The target was a putative peptidase from Candidatus Midichloria mitochondrii.

Target sequence: MDGKNNARTSKEIVGKITGGNLSILQTSIGTNWEIGTADKILIIEDVAEPPYRIDRMLEHLYQAKKLDSLKAVVFGAFHQCGDKVIDALNRIALVLENKSVPVFKTEMIGHGYYNYPFIYGSNTGIIANSEKRVYNEARSSLIKNLARLP

Starting binder sequence: MKIEGEKKAPLKDNSLLIILSDNVILFKQKIGDDIEAYVFLAEDKTLSNPSPIEKGETVYGVTLLHIDEDEIIIKFDGKTRRYRD

This is the structural model for those sequences.
Amino acid sequence: MDGKNNARTSKEIVGKITGGNLSILQTSIGTNWEIGTADKILIIEDVAEPPYRIDRMLEHLYQAKKLDSLKAVVFGAFHQCGDKVIDALNRIALVLENKSVPVFKTEMIGHGYYNYPFIYGSNTGIIANSEKRVYNEARSSLIKNLARLP
Amino acid sequence: MKIEGEKKAPLKDNSLLIILSDNVILFKQKIGDDIEAYVFLAEDKTLSNPSPIEKGETVYGVTLLHIDEDEIIIKFDGKTRRYRD
């Protein structure tokens, strides 16, 4: 019968977050500001990039050893990235899970409908009005999704 | 209508993510001078339903006891847990 196919995460995982926009992070490889990922939780998202480019940029991070020592990965929103973007995400997720790195996903982080500026360093509150509107909608979704928990 | 910003530089090293269980994830960050915490639900590795949590509140079984720039202290699953940045 169908067994559980997800890694158990009942063990506590604590990590500093690194990450951001995949397109931008990929450009840091080989530069003096190259993203440091060792022992961190990587959160990545993008917008308006076709699936083949998402796949290529993820592969670049992999080949550059940026995915080797992660505590976990969170894929944020990939809006306007085409329906097949999920295939690119799933391919790299399998690689990570084979390395015992749990992979999560969410629509609540990134350039999607639920843009929470607190994650991308909107330190000045520049999008505070949209933050409050998105926050209120997310709270409504929380109540509805909580009612669906098994 | 979404309000979306341009692609942004990488995250600052001032955020902490804590996977408390298969179903509950705690997020701490500093935005300007404010230090905030949020609790996410997780189902089948999908994080959703973020809720802010303030000192003294209980959200999704997480009770926030203390938060400042250096640490966050919670009660979860009957235990007090302390996480330092």

All structures and binding effects described here came from computation rather than measurement.

The first mutant combined E6D and R81V. Binder E6 had hydrogen-bonded to the backbone of target H111, and binder R81 had formed a salt bridge with target E12. Given these changes, the mutant was expected to fall short of the starting design, which remained the template. The binder shifted, and D6 kept its hydrogen bond while V81 made no lasting contact, suggesting that the lost charge pair was the cost.

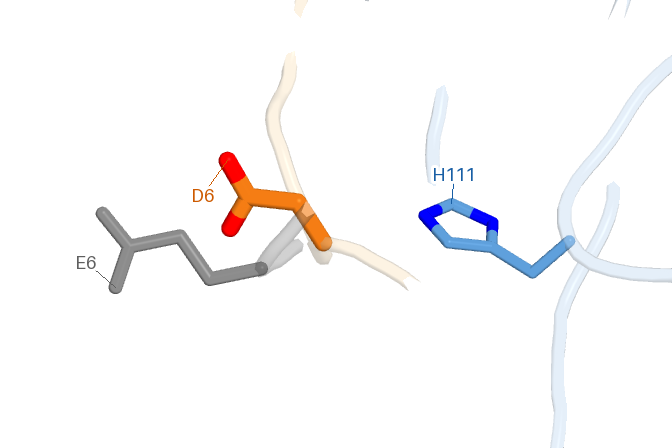
E6D beside target H111, with the old side chain in gray, the new one in orange and target residues in blue. Here and below, any dashes link polar atoms that lie close in one sampled model; the description keeps to bonds found in a majority of the models.

F27Y, N49G and R81D came next. Binder F27 had packed against target I17 and F118, N49 had no stable contact, and R81 paired with target E12. For this mutant, the interface was predicted to bind far worse, and no reliable pose emerged. An aspartate facing target E12 could have replaced attraction with repulsion, although a hydroxyl among the nonpolar neighbours of position 27 might also have hurt.

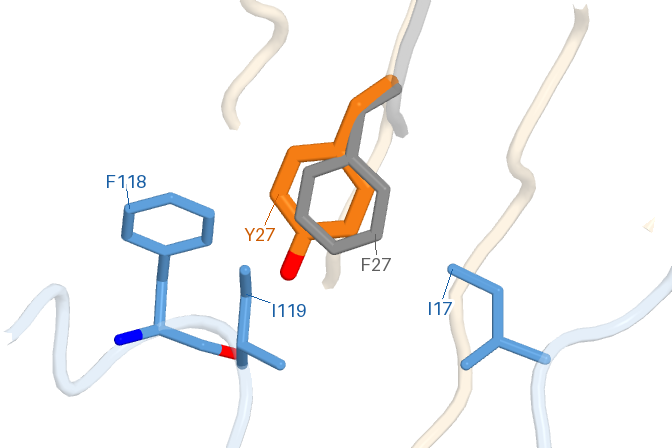
F27Y, overlaid on the earlier pose, with target I17, F118 and I119.

Another mutant carried L11A, P50D and Y60M. Binder L11 had shared a backbone hydrogen bond with target G19 and rested on G19 and I119; binder P50 lay against target M108 and Y116, while Y60 had no regular partner. These changes yielded a much looser predicted binder, with no dependable placement. Shortening the leucine and charging position 50 could each have undermined hydrophobic packing.

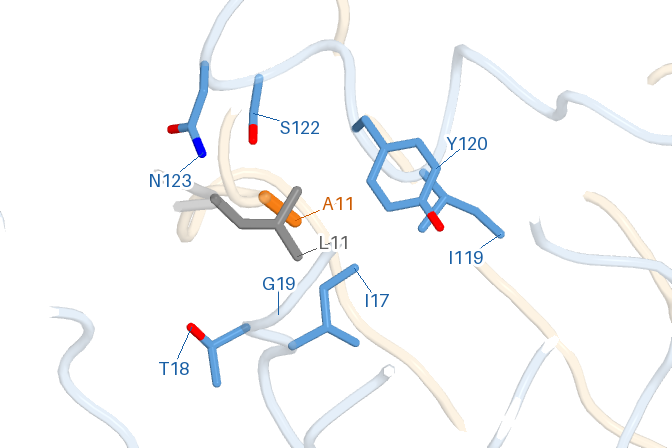
L11A near target G19, I119 and Y120.

S48F and P50L altered binder S48, which had no persistent contact, and the proline resting on target M108 and Y116. Predicted binding under these changes was severely impaired, and the complex could not be modelled with confidence. Leucine is nonpolar too, so proline's compact shape or backbone restraint may have mattered, unless the bulky F48 was responsible.

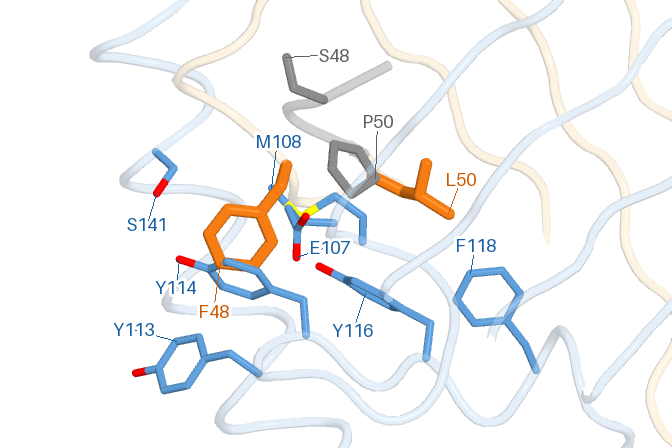
P50L and S48F, overlaid on the earlier pose, near target M108, Y116 and F118.

G5N, F27L and E36I were tried together. Binder G5 had grazed target H111, F27 packed against target I17 and F118, and E36 had no lasting contact. The resulting complex was predicted to be tighter, and this mutant became the template. In a shifted pose, L27 packed on target F118 and I119, I36 brushed F118, and N5 lightly met target V47 and Q80. Binder K7 gained a hydrogen bond to the backbone of target V47, and binder K8 settled against target Y120. A better fit of aliphatic side chains around target F118 was plausible, but no single change could be credited.

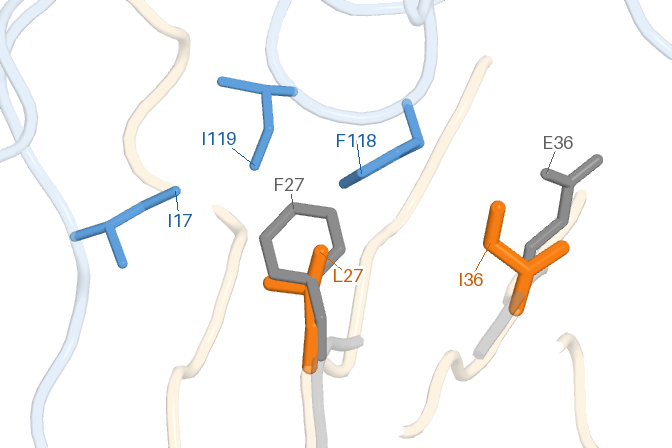
F27L and E36I with target I17, F118 and I119.

K7Y was paired with P50Y. Binder K7 had formed salt bridges with target D46 and E49, hydrogen-bonded to S23 and the V47 backbone, and packed on N21, I24 and V47. Binder P50 still lay on target M108 and Y116. Modelled binding after these changes deteriorated sharply, leaving no trustworthy pose. Tyrosine could not supply the positive charge that this acidic site probably required, and its ring may also have been too large at position 50.

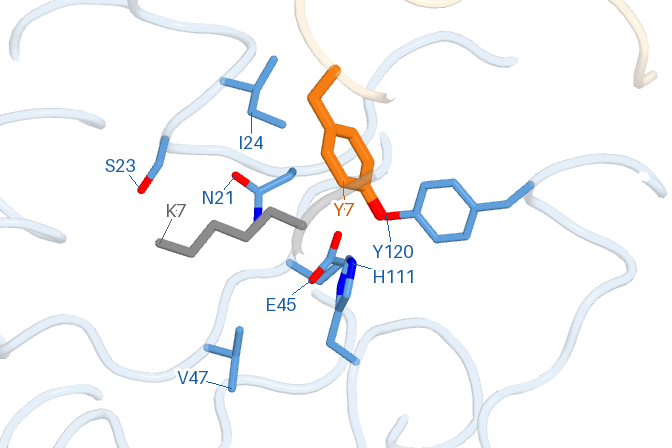
K7Y, overlaid on the earlier pose, near target N21, S23, V47 and H111.

L16A and I19L both lay in the binder's first strand. L16 had covered target V14, G15 and K16, while I19 paired through its backbone with target I13 and packed on I13 and F104. Given these changes, the mutant was expected to fall far short of the template. No convincing pose was found. Alanine offered little packing surface, and leucine lacks the β-branching that favors a strand, so either could have weakened the pairing.

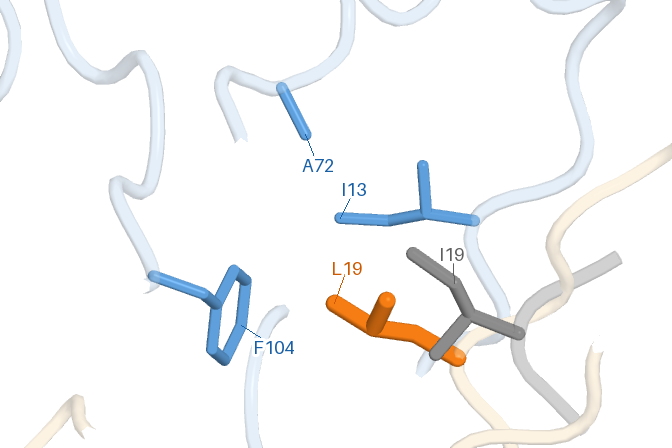
I19L with target I13, A72 and F104.

D13A and D34N removed acidic groups from the binder. D13 had formed a salt bridge with target K40, whereas D34 had no steady partner. For this mutant, the interface was predicted to bind about as well as before, and the template was retained. The pose moved, with A13 just reaching target I17 and N34 still unengaged. That salt bridge therefore appeared dispensable.

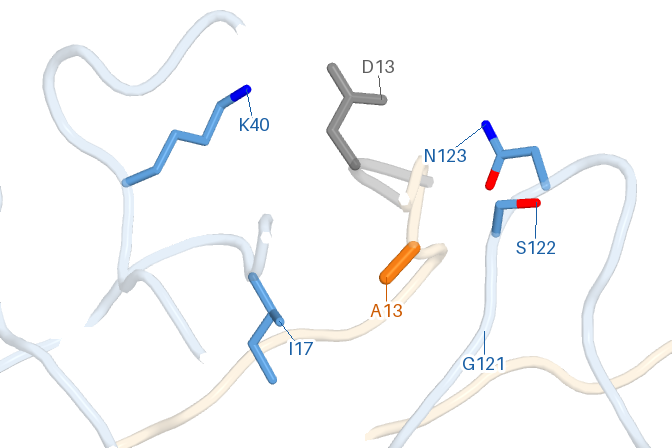
D13A near target I17 and K40.

K8M and I36L followed. Binder K8 had hydrogen-bonded to the backbone of target H111 and packed on Y120, and binder I36 had skimmed target F118. Applied to the template, these changes yielded a looser predicted binder. The pose shifted, and neither new residue held a contact. Since position 8 had been the more engaged, its detachment was the likelier cause.

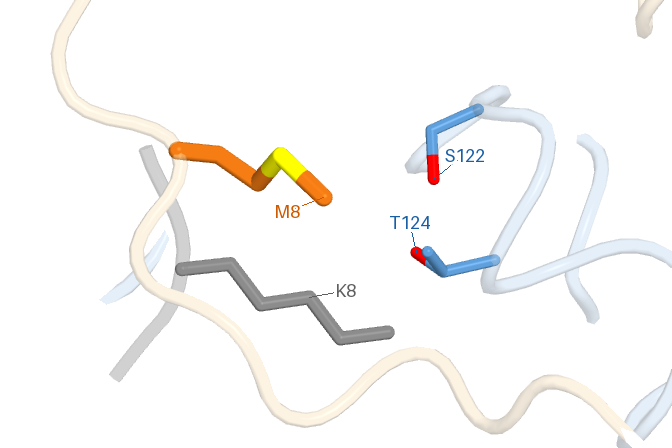
K8M near target S122 and T124, with the old binder overlaid on the new pose.

N49S and Y60F changed binder residues with no stable target contacts. Predicted binding under these changes was preserved, and the template stayed. S49 lightly touched target M108 and Y116, while F60 remained uninvolved. Binder I3, A42 and L47 gained packing on target H111, F104 and T106, respectively, but binder K8 and L47 each lost a hydrogen bond and D13 its salt bridge. These gains and losses may have cancelled.

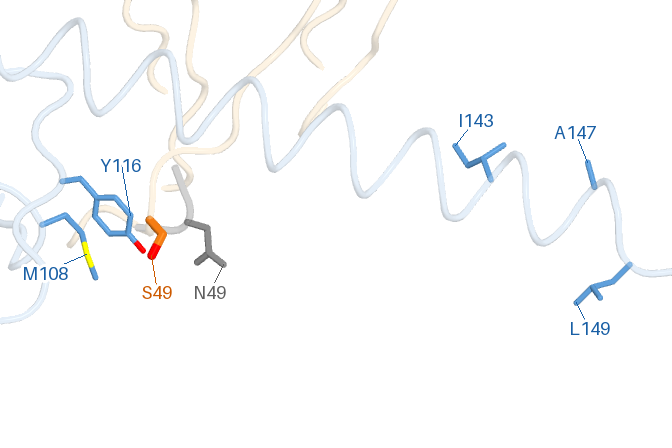
N49S near target M108 and Y116.

I19L was next combined with L16I. In the template, binder L16 lay across target V14 to K16, and binder I19 engaged target I13 and F104. The mutant's complex was predicted to be looser than the template's. L19 kept the backbone pairing and packing, but I16 only grazed target V14 to I17, and binder K8 left target Y120. Because the loss was milder than with L16A in the same background, nonpolar bulk at position 16 seemed to matter.

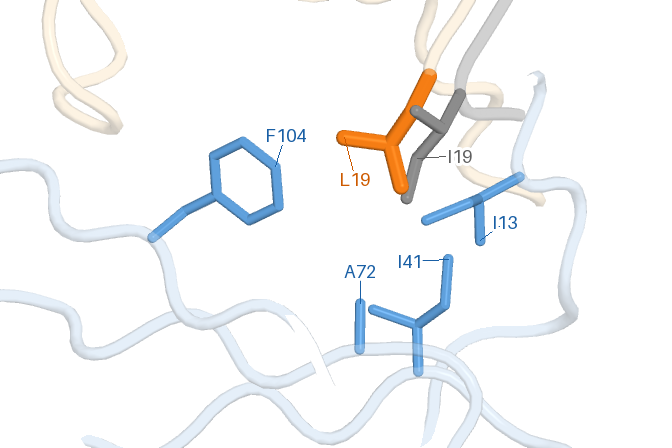
I19L with target I13, I41, A72 and F104.

E4D and K45I were introduced together. Binder E4 had scarcely reached target H111, whereas binder K45 packed on target V103 and F104 and shared a backbone hydrogen bond with K105. Modelled binding after these changes deteriorated greatly, and the binder had no reliable placement. A branched isoleucine may have distorted the loop that presented this backbone, though E4D could not be excluded.

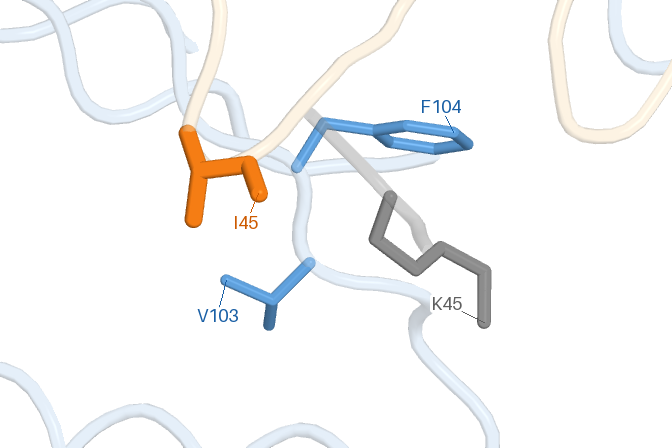
K45I, overlaid on the earlier pose, with target V103 and F104.

I19V and Y38F each trimmed a binder side chain. I19 had paired with target I13 and packed on I13 and F104, and Y38 had rested on target F118. Given these changes, the mutant was expected to surpass the template, and it took its place. V19 kept the same contacts in a shifted pose, while F38 had no lasting partner. Binder K8 left target Y120, and binder Q29 lost hydrogen bonds to the backbone of target F118 and I119. The contacts did not explain the gain, although valine, like isoleucine, is well suited to a strand.

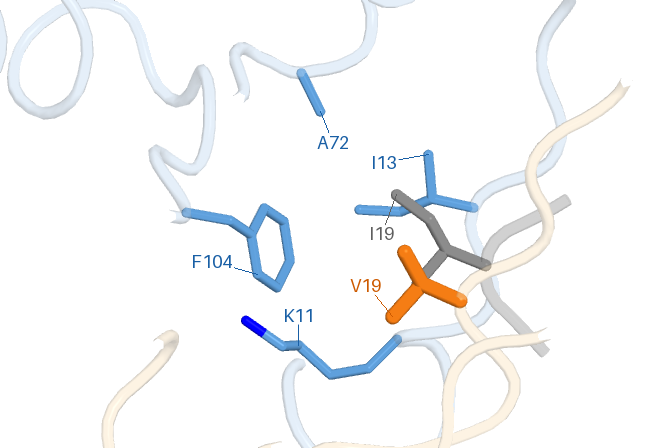
I19V with target K11, I13, A72 and F104.

The next mutant carried L17Q, A37E and F40V. Binder L17 had paired through its backbone with target G15 and packed on I17 and I41; binder A37 and F40 had no steady contacts in this template. For this mutant, the interface was predicted to bind far worse, without a credible pose. A polar amide between the target's isoleucines was a likely cause, though the other changes might have disturbed the binder's own sheet.

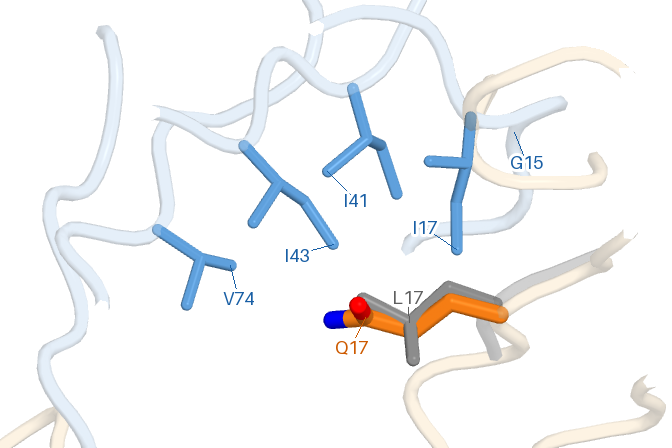
L17Q, overlaid on the earlier pose, with target G15, I17 and I41.

A9G and K12A fell in the loop preceding the binder's first strand. A9 had grazed target I24, and K12 had no stable contact. These changes yielded a tighter predicted binder, which became the template. As the pose shifted, G9 formed a backbone hydrogen bond with target N21, and A12 formed another with target I119 while packing against it. Binder K8, L11 and F38 gained packing on target Y120, I109 and Y116, respectively. Smaller side chains probably let the loop lie close enough for its backbone to engage.

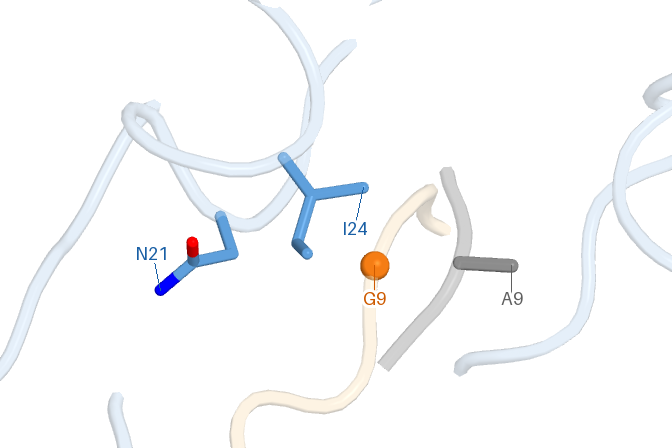
A9G near target N21 and I24, with the old binder overlaid on the new pose.

M1D, I3F and N14S were then combined. Binder M1 and I3 had no persistent contacts, and N14 had only brushed target I119. Predicted binding under these changes was strongly impaired. None of the new residues held the target, and the binder moved. Its L11 and Q29 gained packing on target I119, but L11 left target I43, and binder G9 and P10 lost their backbone bonds to target N21 and G121. The harm seemed indirect, arising from displacement of the loop.

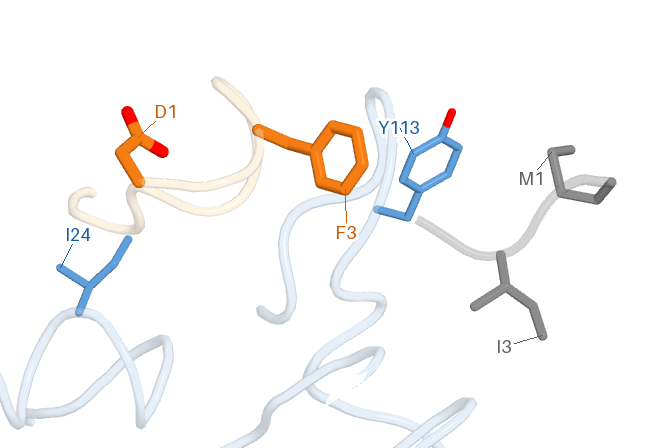
I3F and M1D with target I24 and Y113, the old binder overlaid on the new pose.

E6M was paired with L47I. Binder E6 had just reached target H111, while binder L47 packed on target F104 and hydrogen-bonded to the backbone of K105 and T106. The modelled complex was about as tight as the template's, so neither change was kept. M6 hydrogen-bonded to the backbone of target H111, and I47 retained the earlier contacts while adding target V74 and M108. Binder Q29 and I31 gained packing on target P117 and I127. Loss of the bond from binder G9 to target N21, and of binder P50's packing on target Y116, may have offset these gains.

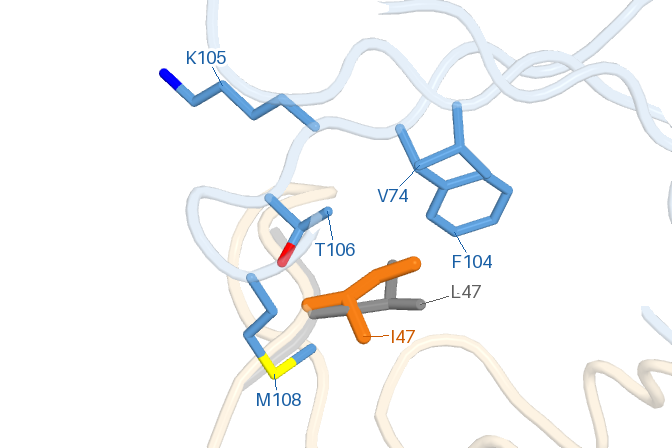
L47I near target V74, F104 and M108, with the old binder overlaid on the new pose.

The best design overall thus carried G5N, A9G, K12A, I19V, F27L, E36I and Y38F. It was predicted to bind far better than the starting design, with a confidently modelled interface.

Final binder sequence: MKIENEKKGPLADNSLLIVLSDNVILLKQKIGDDIIAFVFLAEDKTLSNPSPIEKGETVYGVTLLHIDEDEIIIKFDGKTRRYRD

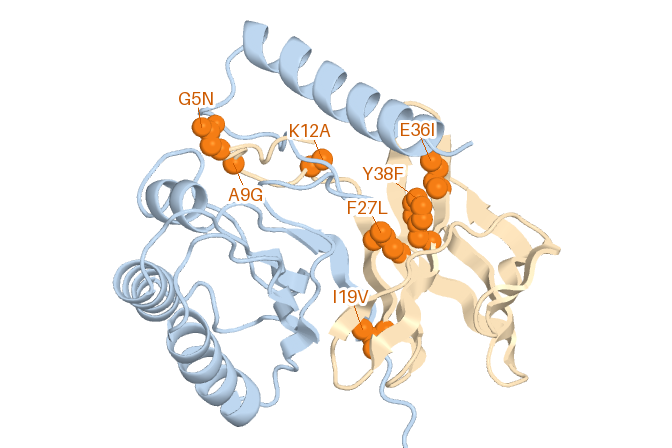
The whole final complex, with the target in pale blue, the binder in pale orange and side chains differing from the start as orange spheres.

The predictions favored a binder that paired its backbone with target I13 to I17 and with K105. Along the first strand, this meant leucines at binder positions 16 and 17 and a β-branched residue at 19. Position 47 accepted leucine or isoleucine against target F104, while binder L27, F38, F40 and P50 covered the largely nonpolar surface around target M108 and Y116 to F118. In the preceding loop of the first strand, small residues at 9 and 12, flanking P10 and L11, were favored for close backbone contact. Positive charge suited binder position 7, facing target D46 and E49, and position 81, facing target E12.

The predictions argued against removing those charges, shrinking L11 or L16, making position 17 polar, replacing K8, K45 or P50, or displacing the loop. Because every mutant combined changes, these preferences remained inferences about individual positions.